# Reading the interface between a nanobody and CcmA

The target is the cell shape determination protein CcmA from an Acidobacteriota bacterium. Every structure and every outcome below is a structure prediction model's opinion of the interface; nothing here was measured in a lab.

Target sequence: MLRQASDNTVVPAQFAAGVASDTDLPQTENVTSLGQTITIKGDLHAGENVIVNGRIEGTVDLPNHGVAVGANGKVDGGIVAKAVTILGSVTGVVTAEERIELRSTSHVEGRLVSTRVAMHDGAHFRGPIDTSRTDTDSRVGPHPARRNDPNSA

Starting nanobody, numbered sequentially along the chain: QVQLQESGGGLVQAGGSLRLSCAASGRTFSLQAIGWFRQAPGKEREFVTAIILVFGSTNYADSVKGRFTISRDNAKNTAYLQMNSLKPEDTAVYYCAGQTELQDLRGGNYDYWGQGTQVTVSS

Predicted starting complex, target first:
């Protein structure tokens, strides 16, 4: 959930009114880090950003937040998040509302579903990519892009 | 495996501003956080601020909130510390530090450290 300022009210406290801002607002976000020695067998649900450095056998479900799979992290199952950044290994279906980013050390096998997919130089991916998904009812077939997406170094 | 290099320190009058840079090289993809620490003569090193690189999430020591801003440019592998409204008590050697696996950001358990850059604030 992004914070918004409510500028047009004389509320007891001045808040960001439902608009994401990285300027003057206090930005101490909770981030949970799952260490390398942790293995989860089952589903992870969270209302905060998560970094996975350990192993998850199951589904990671952060529909309003981001997940990063660290370089030593492994997810076998699936990921549903607002945004997904992968440096480690993922097998399964990765669904992100906003974007999926495969970094240079990533190894991903399965389906990627997002309006935006970026692959960095060195990323390893095998499987279909569906970039037609929206929050609305969109039924589109195979993906338009396959490889050599823009690199940023 | 990762090298960190600070720059941008110097002498500035109270109330002035400086921008420090922390350039990372080597296996930079392994970094999960960059922190800034400082040490004044005769004092223990203290936490200033940190950023979690993938999310951009920040954490600030109370003494610098509202005056200092940490940011990063992932494409340049560089973190920045913008220091405004500087006070003589901000005088210290400032160190950039990196964590490869996210831990307590405020603690000194960082895997990589720069050499430090001197900031001197005169009254």
């Amino acid at each position: 959930m992004l914070r918004q300022a409510s500028d047009n009210t004389v509320v007891p406290a001045q808040f960001a009114a439902g608009v994401a801002s990285d300027t003057d607002l206090p930005q101490t976000e909770n981030v949970t880090s799952l260490g390398q020695t942790i293995t989860i067998k089952g589903d992870l649900h969270a209302g905060e950003n998560v970094i996975v450095n350990g192993r998850i056998e199951g589904t990671v479900d952060l529909p309003n937040h981001g997940v990063a799979v660290g370089a030593n992290g492994k997810v076998d199952g699936g990921i549903v998040a607002k945004a997904v950044t992968i440096l480690g290994s993922v097998t399964g279906v990765v669904t992100a509302e906003e974007r999926i980013e495969l970094r240079s050390t990533s190894h991903v096998e399965g389906r990627l579903v997002s309006t935006r997919v970026a692959m960095h130089d060195g990323a390893h991916f095998r499987g279909p990519i569906d970039t037609s998904r929206t929050d609305t009812d969109s039924r589109v077939g195979p993906h338009p892009a396959r490889r050599n997406d823009p690199n940023s170094a | 495996q990762v090298q960190l290099q600070e720059s941008g320190g110097g002498l500035v009058q109270a109330g002035g501003s400086l921008r420090l840079s922390c350039a990372a090289s080597g296996r930079t993809f392994s970094l999960q956080a960059i922190g800034w620490f400082r040490q004044a003569p005769g004092k223990e090193r203290e936490f200033v601020t940190a950023i979690i690189l993938v999310f951009g999430s920040t954490n600030y020591a109370d003494s610098v909130k509202g005056r200092f801003t940490i940011s990063r440019d992932n494409a340049k592998n560089t973190a920045y510390l913008q220091m405004n409204s500087l006070k003589p008590e901000d005088t210290a050697v400032y160190y950039c530090a990196g964590q490869t696996e996210l831990q307590d950001l405020r603690g000194g358990n960082y895997d990589y450290w720069g050499q430090g850059t001197q900031v001197t604030v005169s009254s």

## CDR3 and the edge of CDR2

True or false: L53P in CDR2 together with L102K in CDR3 makes the nanobody a weaker binder of CcmA?

False; it is predicted to become a stronger one, so both swaps are carried forward and this variant becomes the reference, the best design so far. The binder's Leu102 packs on the target's Ser33 and Ile51. Lys102 packs on Val31 and Ser33, its side chain hydrogen-bonds to the backbone of Val31, and its own backbone bonds to Ser33. A likely reason is that lysine brings a polar, charged end that leucine lacks. Position 53 has no steady contact before or after, and the binder's Glu101 loses a bond to the backbone of Gln36. The two swaps are not tested apart.

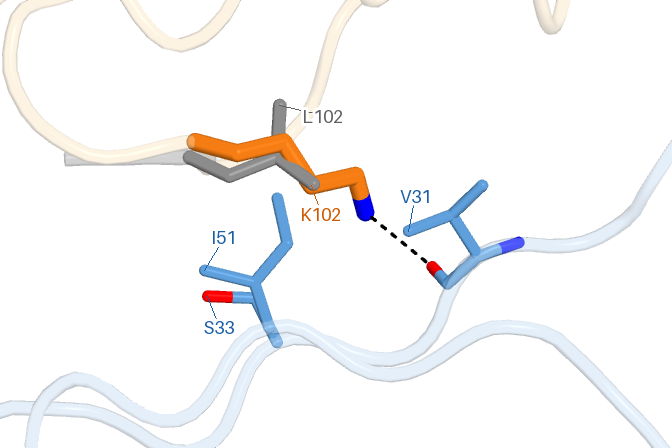
L102K in the binder, with the old side chain in gray, the new one in orange and the target's Val31, Ser33 and Ile51 in blue. Here and below, any dashes link polar atoms that lie close in one sampled model; some don't hold up in repeat predictions, and the text doesn't count them.

Does T58Q in CDR2, joined by R106T in CDR3, hurt the binder's binding?

Yes, the prediction is far worse, and the reference stays as it was. In the reference, the backbone of the binder's Thr58 hydrogen-bonds to the target's Thr28, while Arg106 has no steady contact. The variant gets no placement the model trusts, so its new contacts cannot be read. Glutamine is bulkier than threonine and may fit poorly at position 58, but the contacts don't settle which swap matters.

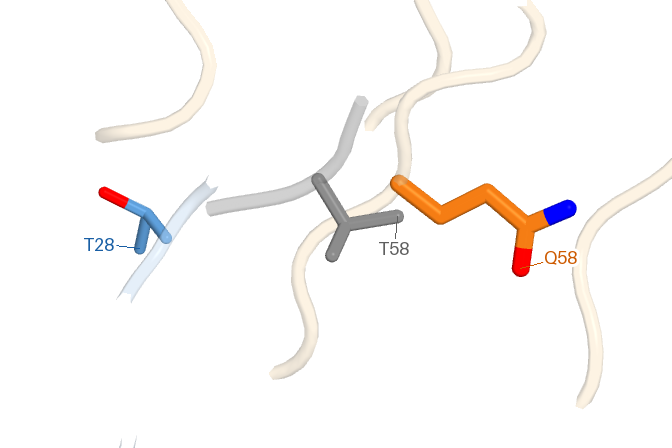
T58Q in the binder, with the target's Thr28.

Is binding to the target worse or better with N59F in CDR2 and K102Q in CDR3?

Worse, by a wide margin in the model's view; the reference is kept. Asn59 only grazes the target's Thr28, and Phe59 does gain packing on Val31. Gln102, however, comes only lightly near Ser33, Ile51 and Leu87, without lysine's hydrogen bonds. The pose shifts too: the binder's Phe29 no longer packs on Thr105, and its Gln32 loses both its packing on Ile51 and its bond to Asn53. Glutamine is shorter than lysine and uncharged, which may be why it fails to replace it.

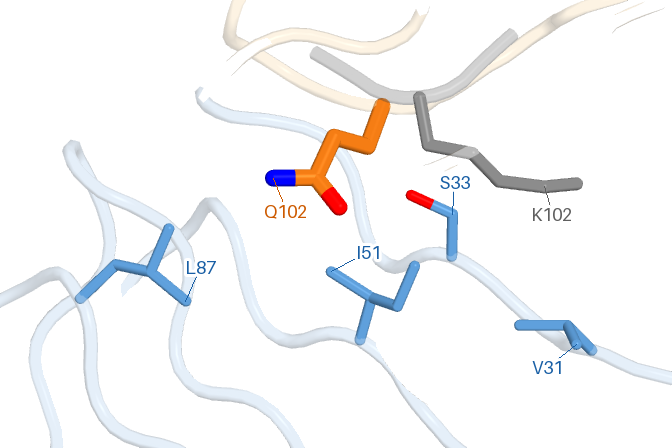
K102Q in the binder, with the target's Val31, Ser33, Ile51 and Leu87.

True or false: T58L in CDR2 plus E101P in CDR3 makes the binder a weaker binder of CcmA?

True; it is predicted to be far weaker, and the reference stands. There, the side chain of Glu101 hydrogen-bonds to the target's Gln36 and packs on Asn53, while the backbone of Thr58 holds Thr28. No reliable pose emerges for the variant. Proline's side chain cannot hydrogen-bond, so the link to Gln36 would probably go, though T58L may share the blame.

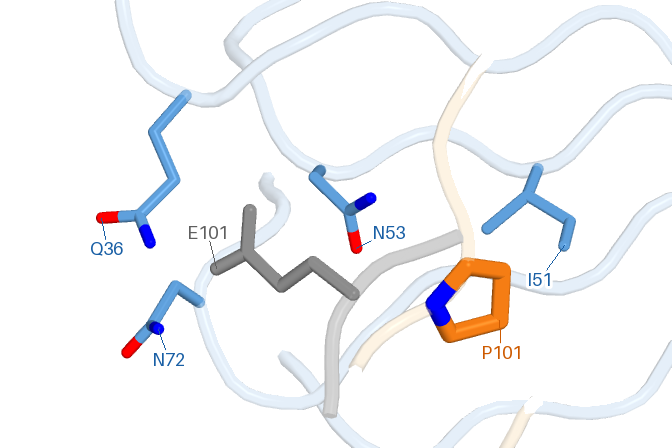
E101P, with the variant laid onto the earlier design's pose, near the target's Gln36, Ile51, Asn53 and Asn72.

Does K102R, with R106F further along CDR3, hurt the binder's binding?

Yes, it is expected to hurt binding badly, and the reference is unchanged. Arg102 keeps the positive charge and the backbone bond to the target's Ser33, but loses the side-chain bond to Val31 and the packing on Val31 and Ser33. Position 106 has no steady contact with either residue. The pose shifts, and the binder's Ser57 gains packing on the target's Glu29. Arginine's bulkier end may not settle where lysine's does, so charge alone seems not to be enough here.

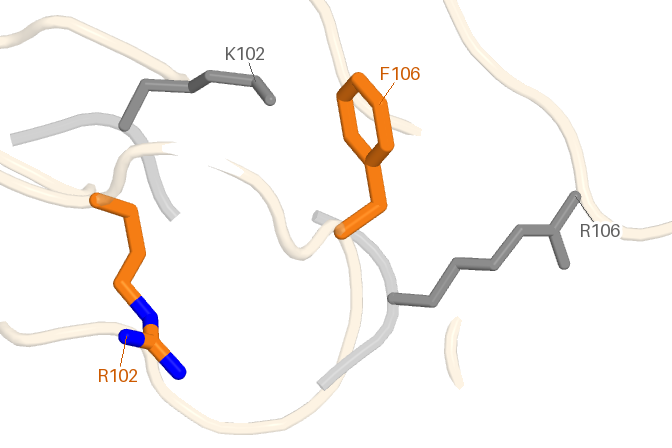
K102R and R106F, with the old binder laid onto the new pose and no target residue close enough to be drawn.

## CDR1 and the tip of CDR2

Is binding to the target worse or better with F29Y in CDR1 and F55L in CDR2?

Worse, and the predicted drop is large; neither swap is kept. The reference's Phe29 packs on the target's Leu87 and Thr105. Its Phe55 touches much more: Val31, Asn49, Val50, Ile51, Gly66, Val67 and Ala68. The model cannot place the variant with confidence. Leucine is smaller than phenylalanine and has no aromatic ring, so it would probably fill that surface less well, but F29Y changes at the same time.

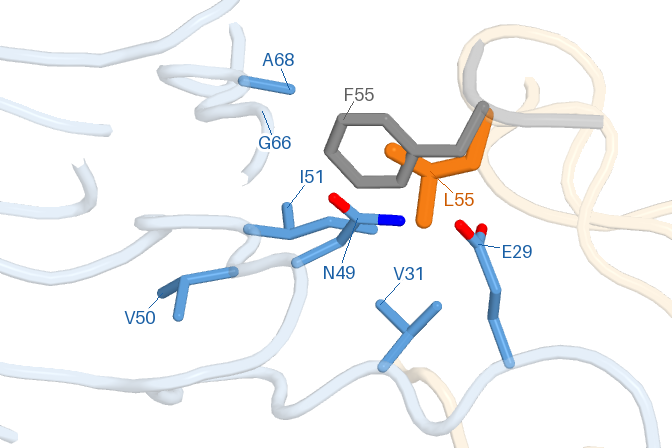
F55L, with the variant laid onto the earlier design's pose, near the target's Glu29, Val31, Asn49, Val50, Ile51, Gly66 and Ala68.

True or false: V54I and F55I, side by side in CDR2, make the nanobody a weaker binder?

True; the modelled binding is far weaker, and the reference remains. Val54 packs on the target's Ala68 and Thr85, next to the broad patch under Phe55. Again the variant has no pose to rely on. Isoleucine is greasy like phenylalanine but lacks its flat ring, which suggests that being hydrophobic is not sufficient at position 55. The slightly larger side chain at position 54 could also contribute.

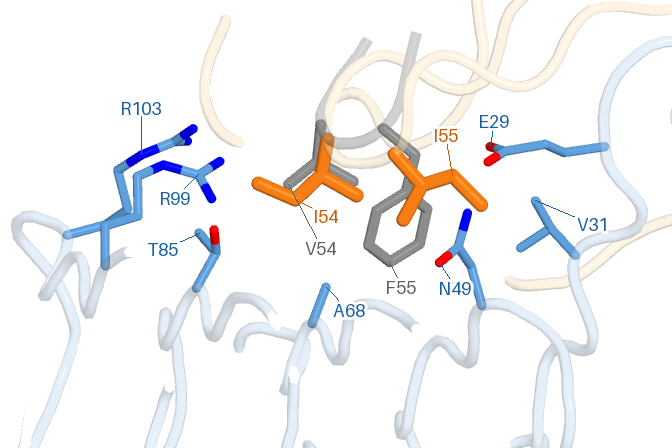
F55I and V54I, with the variant laid onto the earlier design's pose, near the target's Glu29, Val31, Asn49, Ala68, Thr85, Arg99 and Arg103.

Does Q32E in CDR1, combined with K102L in CDR3, hurt the binder's binding?

Yes, by a large predicted margin, so the reference holds. Position 32 looks the same on paper: glutamine or glutamate, it packs on the target's Ile51 and hydrogen-bonds to Asn53. Position 102 does not. Leu102 packs only on Val31, both of lysine's hydrogen bonds are gone, and the binder takes up a different pose. Leucine's side chain has nothing polar to offer the backbone of Val31, a plausible part of the loss.

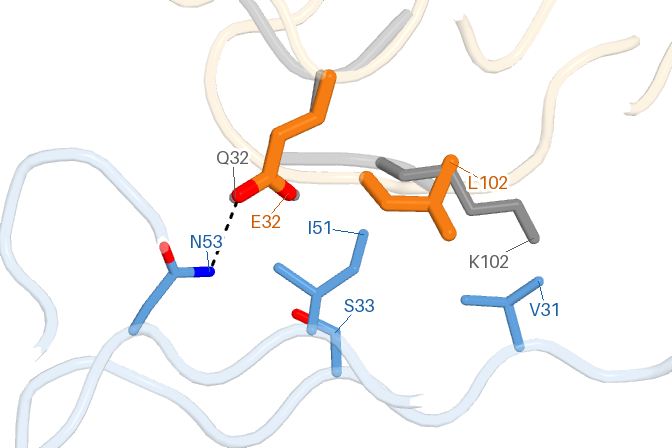
Q32E and K102L, with the old binder laid onto the new pose, near the target's Val31, Ser33, Ile51 and Asn53.

Is binding to the target worse or better with F29E in CDR1 and S57I in CDR2?

Better, according to the prediction, and both swaps join the reference. The binder's Phe29 gives up its packing on the target's Leu87 and Thr105, and Glu29 hydrogen-bonds to Ser104 instead. At position 57, serine's hydrogen bond to the target's own Glu29 gives way to packing by Ile57 on that same residue. The pose shifts slightly in register with neither swap singled out. Glutamate probably helps by offering a polar partner to Ser104, but the gain belongs to the pair.

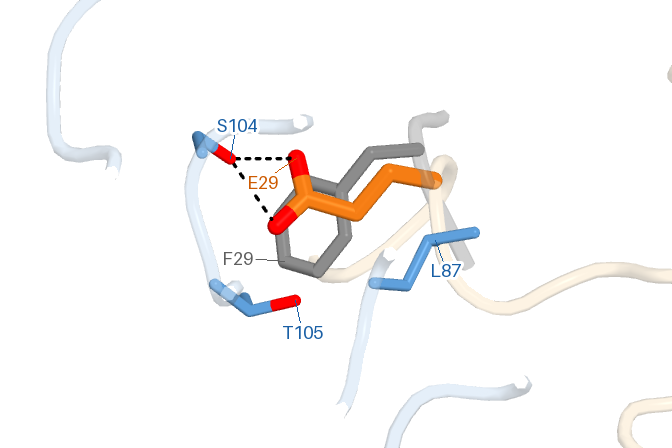
F29E in the binder, with the target's Leu87, Ser104 and Thr105.

True or false: F55Q in CDR2 and K102Y in CDR3 make the binder a weaker binder of CcmA?

True; it is computed to be far weaker, and the reference is retained. Phe55 still covers its seven target residues there, and Lys102 now packs on Ile51 as well as Val31 and Ser33. With both replaced, no dependable pose is found. Glutamine is polar and has no ring, a likely mismatch for a patch rich in Val31, Val50, Ile51 and Val67. Losing lysine may matter as well.

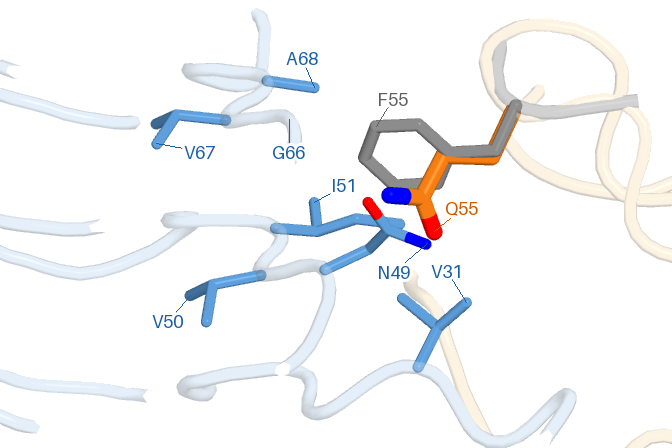
F55Q, with the variant laid onto the earlier design's pose, near the target's Val31, Asn49, Val50, Ile51, Gly66, Val67 and Ala68.

## Along CDR2, with CDR3 beside it

Does I52V, paired with I57N in the same loop, hurt the binder's binding?

No, it is predicted to help, and both swaps enter the reference. Ile52 packs on the target's Val31, while the smaller Val52 only skims Val31 and Ile51. Asn57 does more than Ile57: it packs on Val31 as well as Glu29 and hydrogen-bonds to Asn49. The pose shifts, and the binder's Glu101 gains a bond to Asn72. Asparagine's polar side chain can make a bond that isoleucine's cannot, which may outweigh the lost packing at position 52.

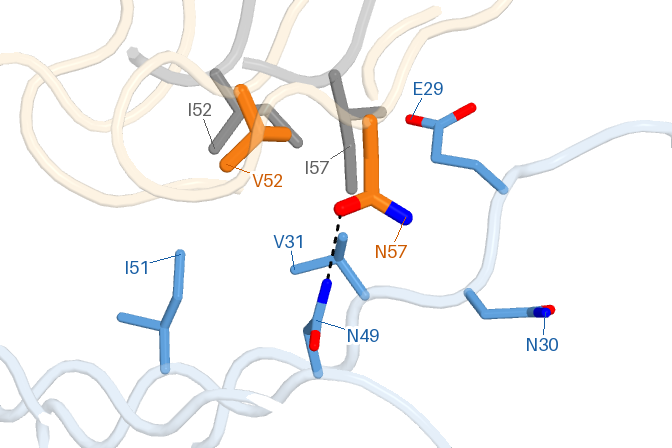
I57N and I52V in the binder, with the target's Glu29, Asn30, Val31, Asn49 and Ile51.

Is binding to the target worse or better with F55N in CDR2 and K102W in CDR3?

Worse, and far worse in the model's estimate; the reference does not change. The swaps remove the broad packing of Phe55 and the bonds of Lys102 to the target's Val31 and Ser33 together, and the variant's pose cannot be trusted. Asparagine is small and polar, so it probably leaves the greasy patch poorly covered. Tryptophan's part stays unknown.

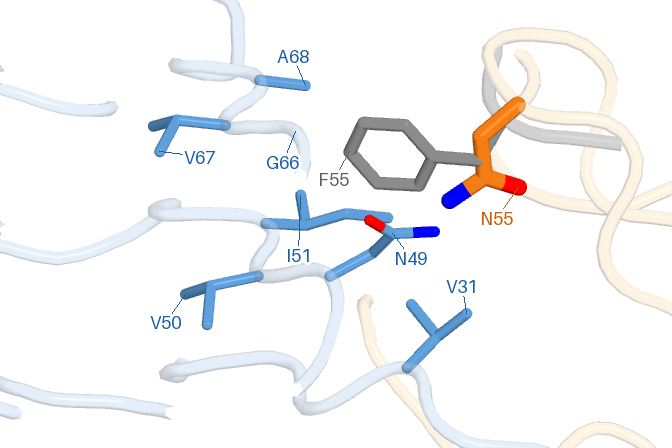
F55N, with the variant laid onto the earlier design's pose, near the target's Val31, Asn49, Val50, Ile51, Gly66, Val67 and Ala68.

True or false: N57D in CDR2, along with L105F in CDR3, makes the nanobody a weaker binder?

True; the expected loss is large, and Asn57 stays. Asp57 keeps every listed contact: packing on the target's Glu29 and Val31, and the hydrogen bond to Asn49. What changes is charge, since aspartate puts a second negative group close to Glu29, and the two likely repel. Position 105 has no steady contact with either residue, though the pose shifts and L105F cannot be cleared.

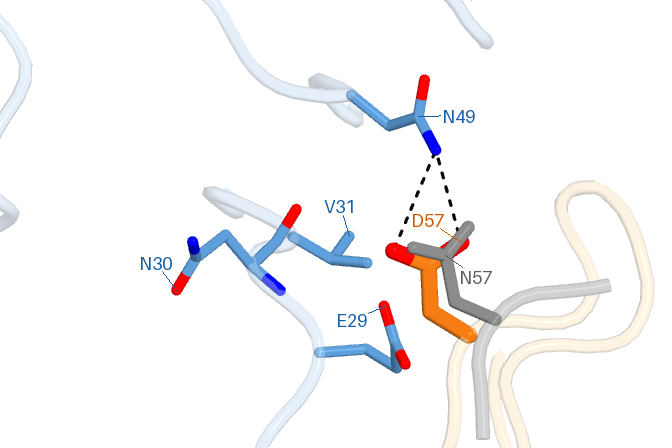
N57D in the binder, with the target's Glu29, Asn30, Val31 and Asn49.

Does F55L, this time with R106S in CDR3, hurt the binder's binding?

Yes, the predicted harm is again large, and the reference stays. Leucine at position 55 now has a different companion, yet the model still finds no convincing pose. Arg106 makes no steady contact in the reference, so the more visible loss is the ring of Phe55, which leucine is probably too small to replace. An indirect effect of R106S remains possible.

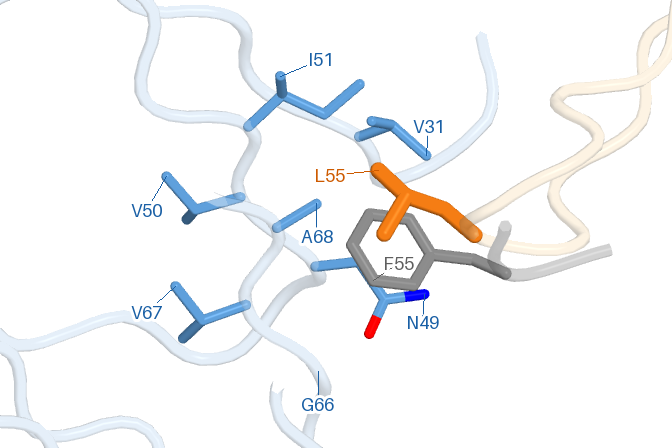
F55L, with the variant laid onto the earlier design's pose, near the target's Val31, Asn49, Val50, Ile51, Gly66, Val67 and Ala68.

Is binding to the target worse or better with F55Y in CDR2 and K102I in CDR3?

Worse, by a wide predicted margin, and neither swap is adopted. Tyr55 keeps its packing on the target's Val31, Asn49, Ile51 and Gly66, and its side chain bonds to the backbone of Val50, Gly66 and Ala68. Ile102 keeps the backbone bond to Ser33 but packs only on that residue. The pose is a different one. Isoleucine cannot supply lysine's side-chain bond to Val31, which may cost more than tyrosine gains, though the pair leaves this open.

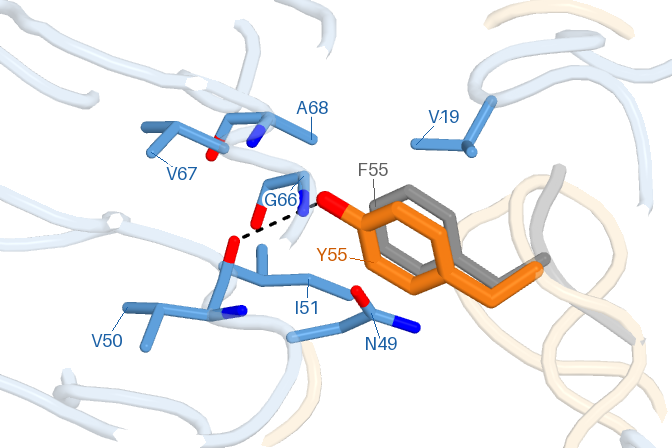
F55Y, with the old binder laid onto the new pose, near the target's Val19, Asn49, Val50, Ile51, Gly66, Val67 and Ala68.

The overall best is therefore the reference carrying F29E, I52V, L53P, S57N and L102K, predicted to bind far better than the starting nanobody.

Best design: QVQLQESGGGLVQAGGSLRLSCAASGRTESLQAIGWFRQAPGKEREFVTAIVPVFGNTNYADSVKGRFTISRDNAKNTAYLQMNSLKPEDTAVYYCAGQTEKQDLRGGNYDYWGQGTQVTVSS

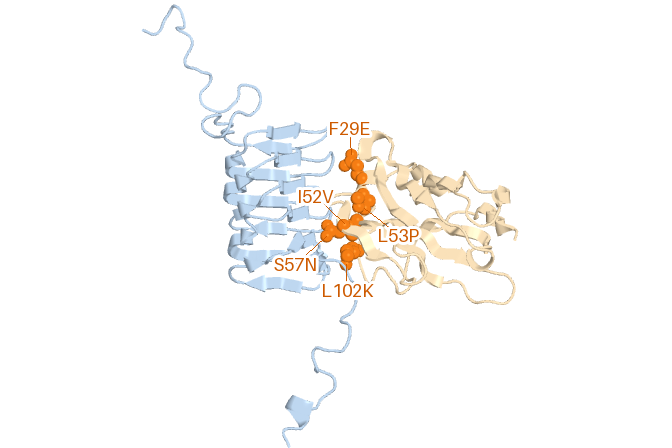
The whole final complex, with the target in pale blue, the binder in pale orange and the side chains that differ from the start as orange spheres.

## What this target wants from a binder

The predictions favor a large aromatic side chain at position 55, over the patch from Val31 and Asn49 to Ala68. Leucine, isoleucine, glutamine, asparagine and even tyrosine all fall in variants there, though always with a second swap.

They favor lysine at position 102, bonding to Val31 and Ser33. Arginine, glutamine, leucine, isoleucine, tyrosine and tryptophan all sit in losing pairs, so neither charge nor bulk alone seems to replace it.

At position 57, beside the target's Glu29, a neutral polar asparagine looks best, and a negative charge is best avoided. At position 29, glutamate suits Ser104. Glu101 is worth keeping for Gln36 and Asn72, as are Gln32 for Asn53 and Val54 for Ala68 and Thr85.

Some advice rests on less. Thr58 is safer left alone, since both larger replacements appear in failed pairs. So is Arg106: it touches nothing steadily, yet every variant that changes it falls, and the contacts don't say why.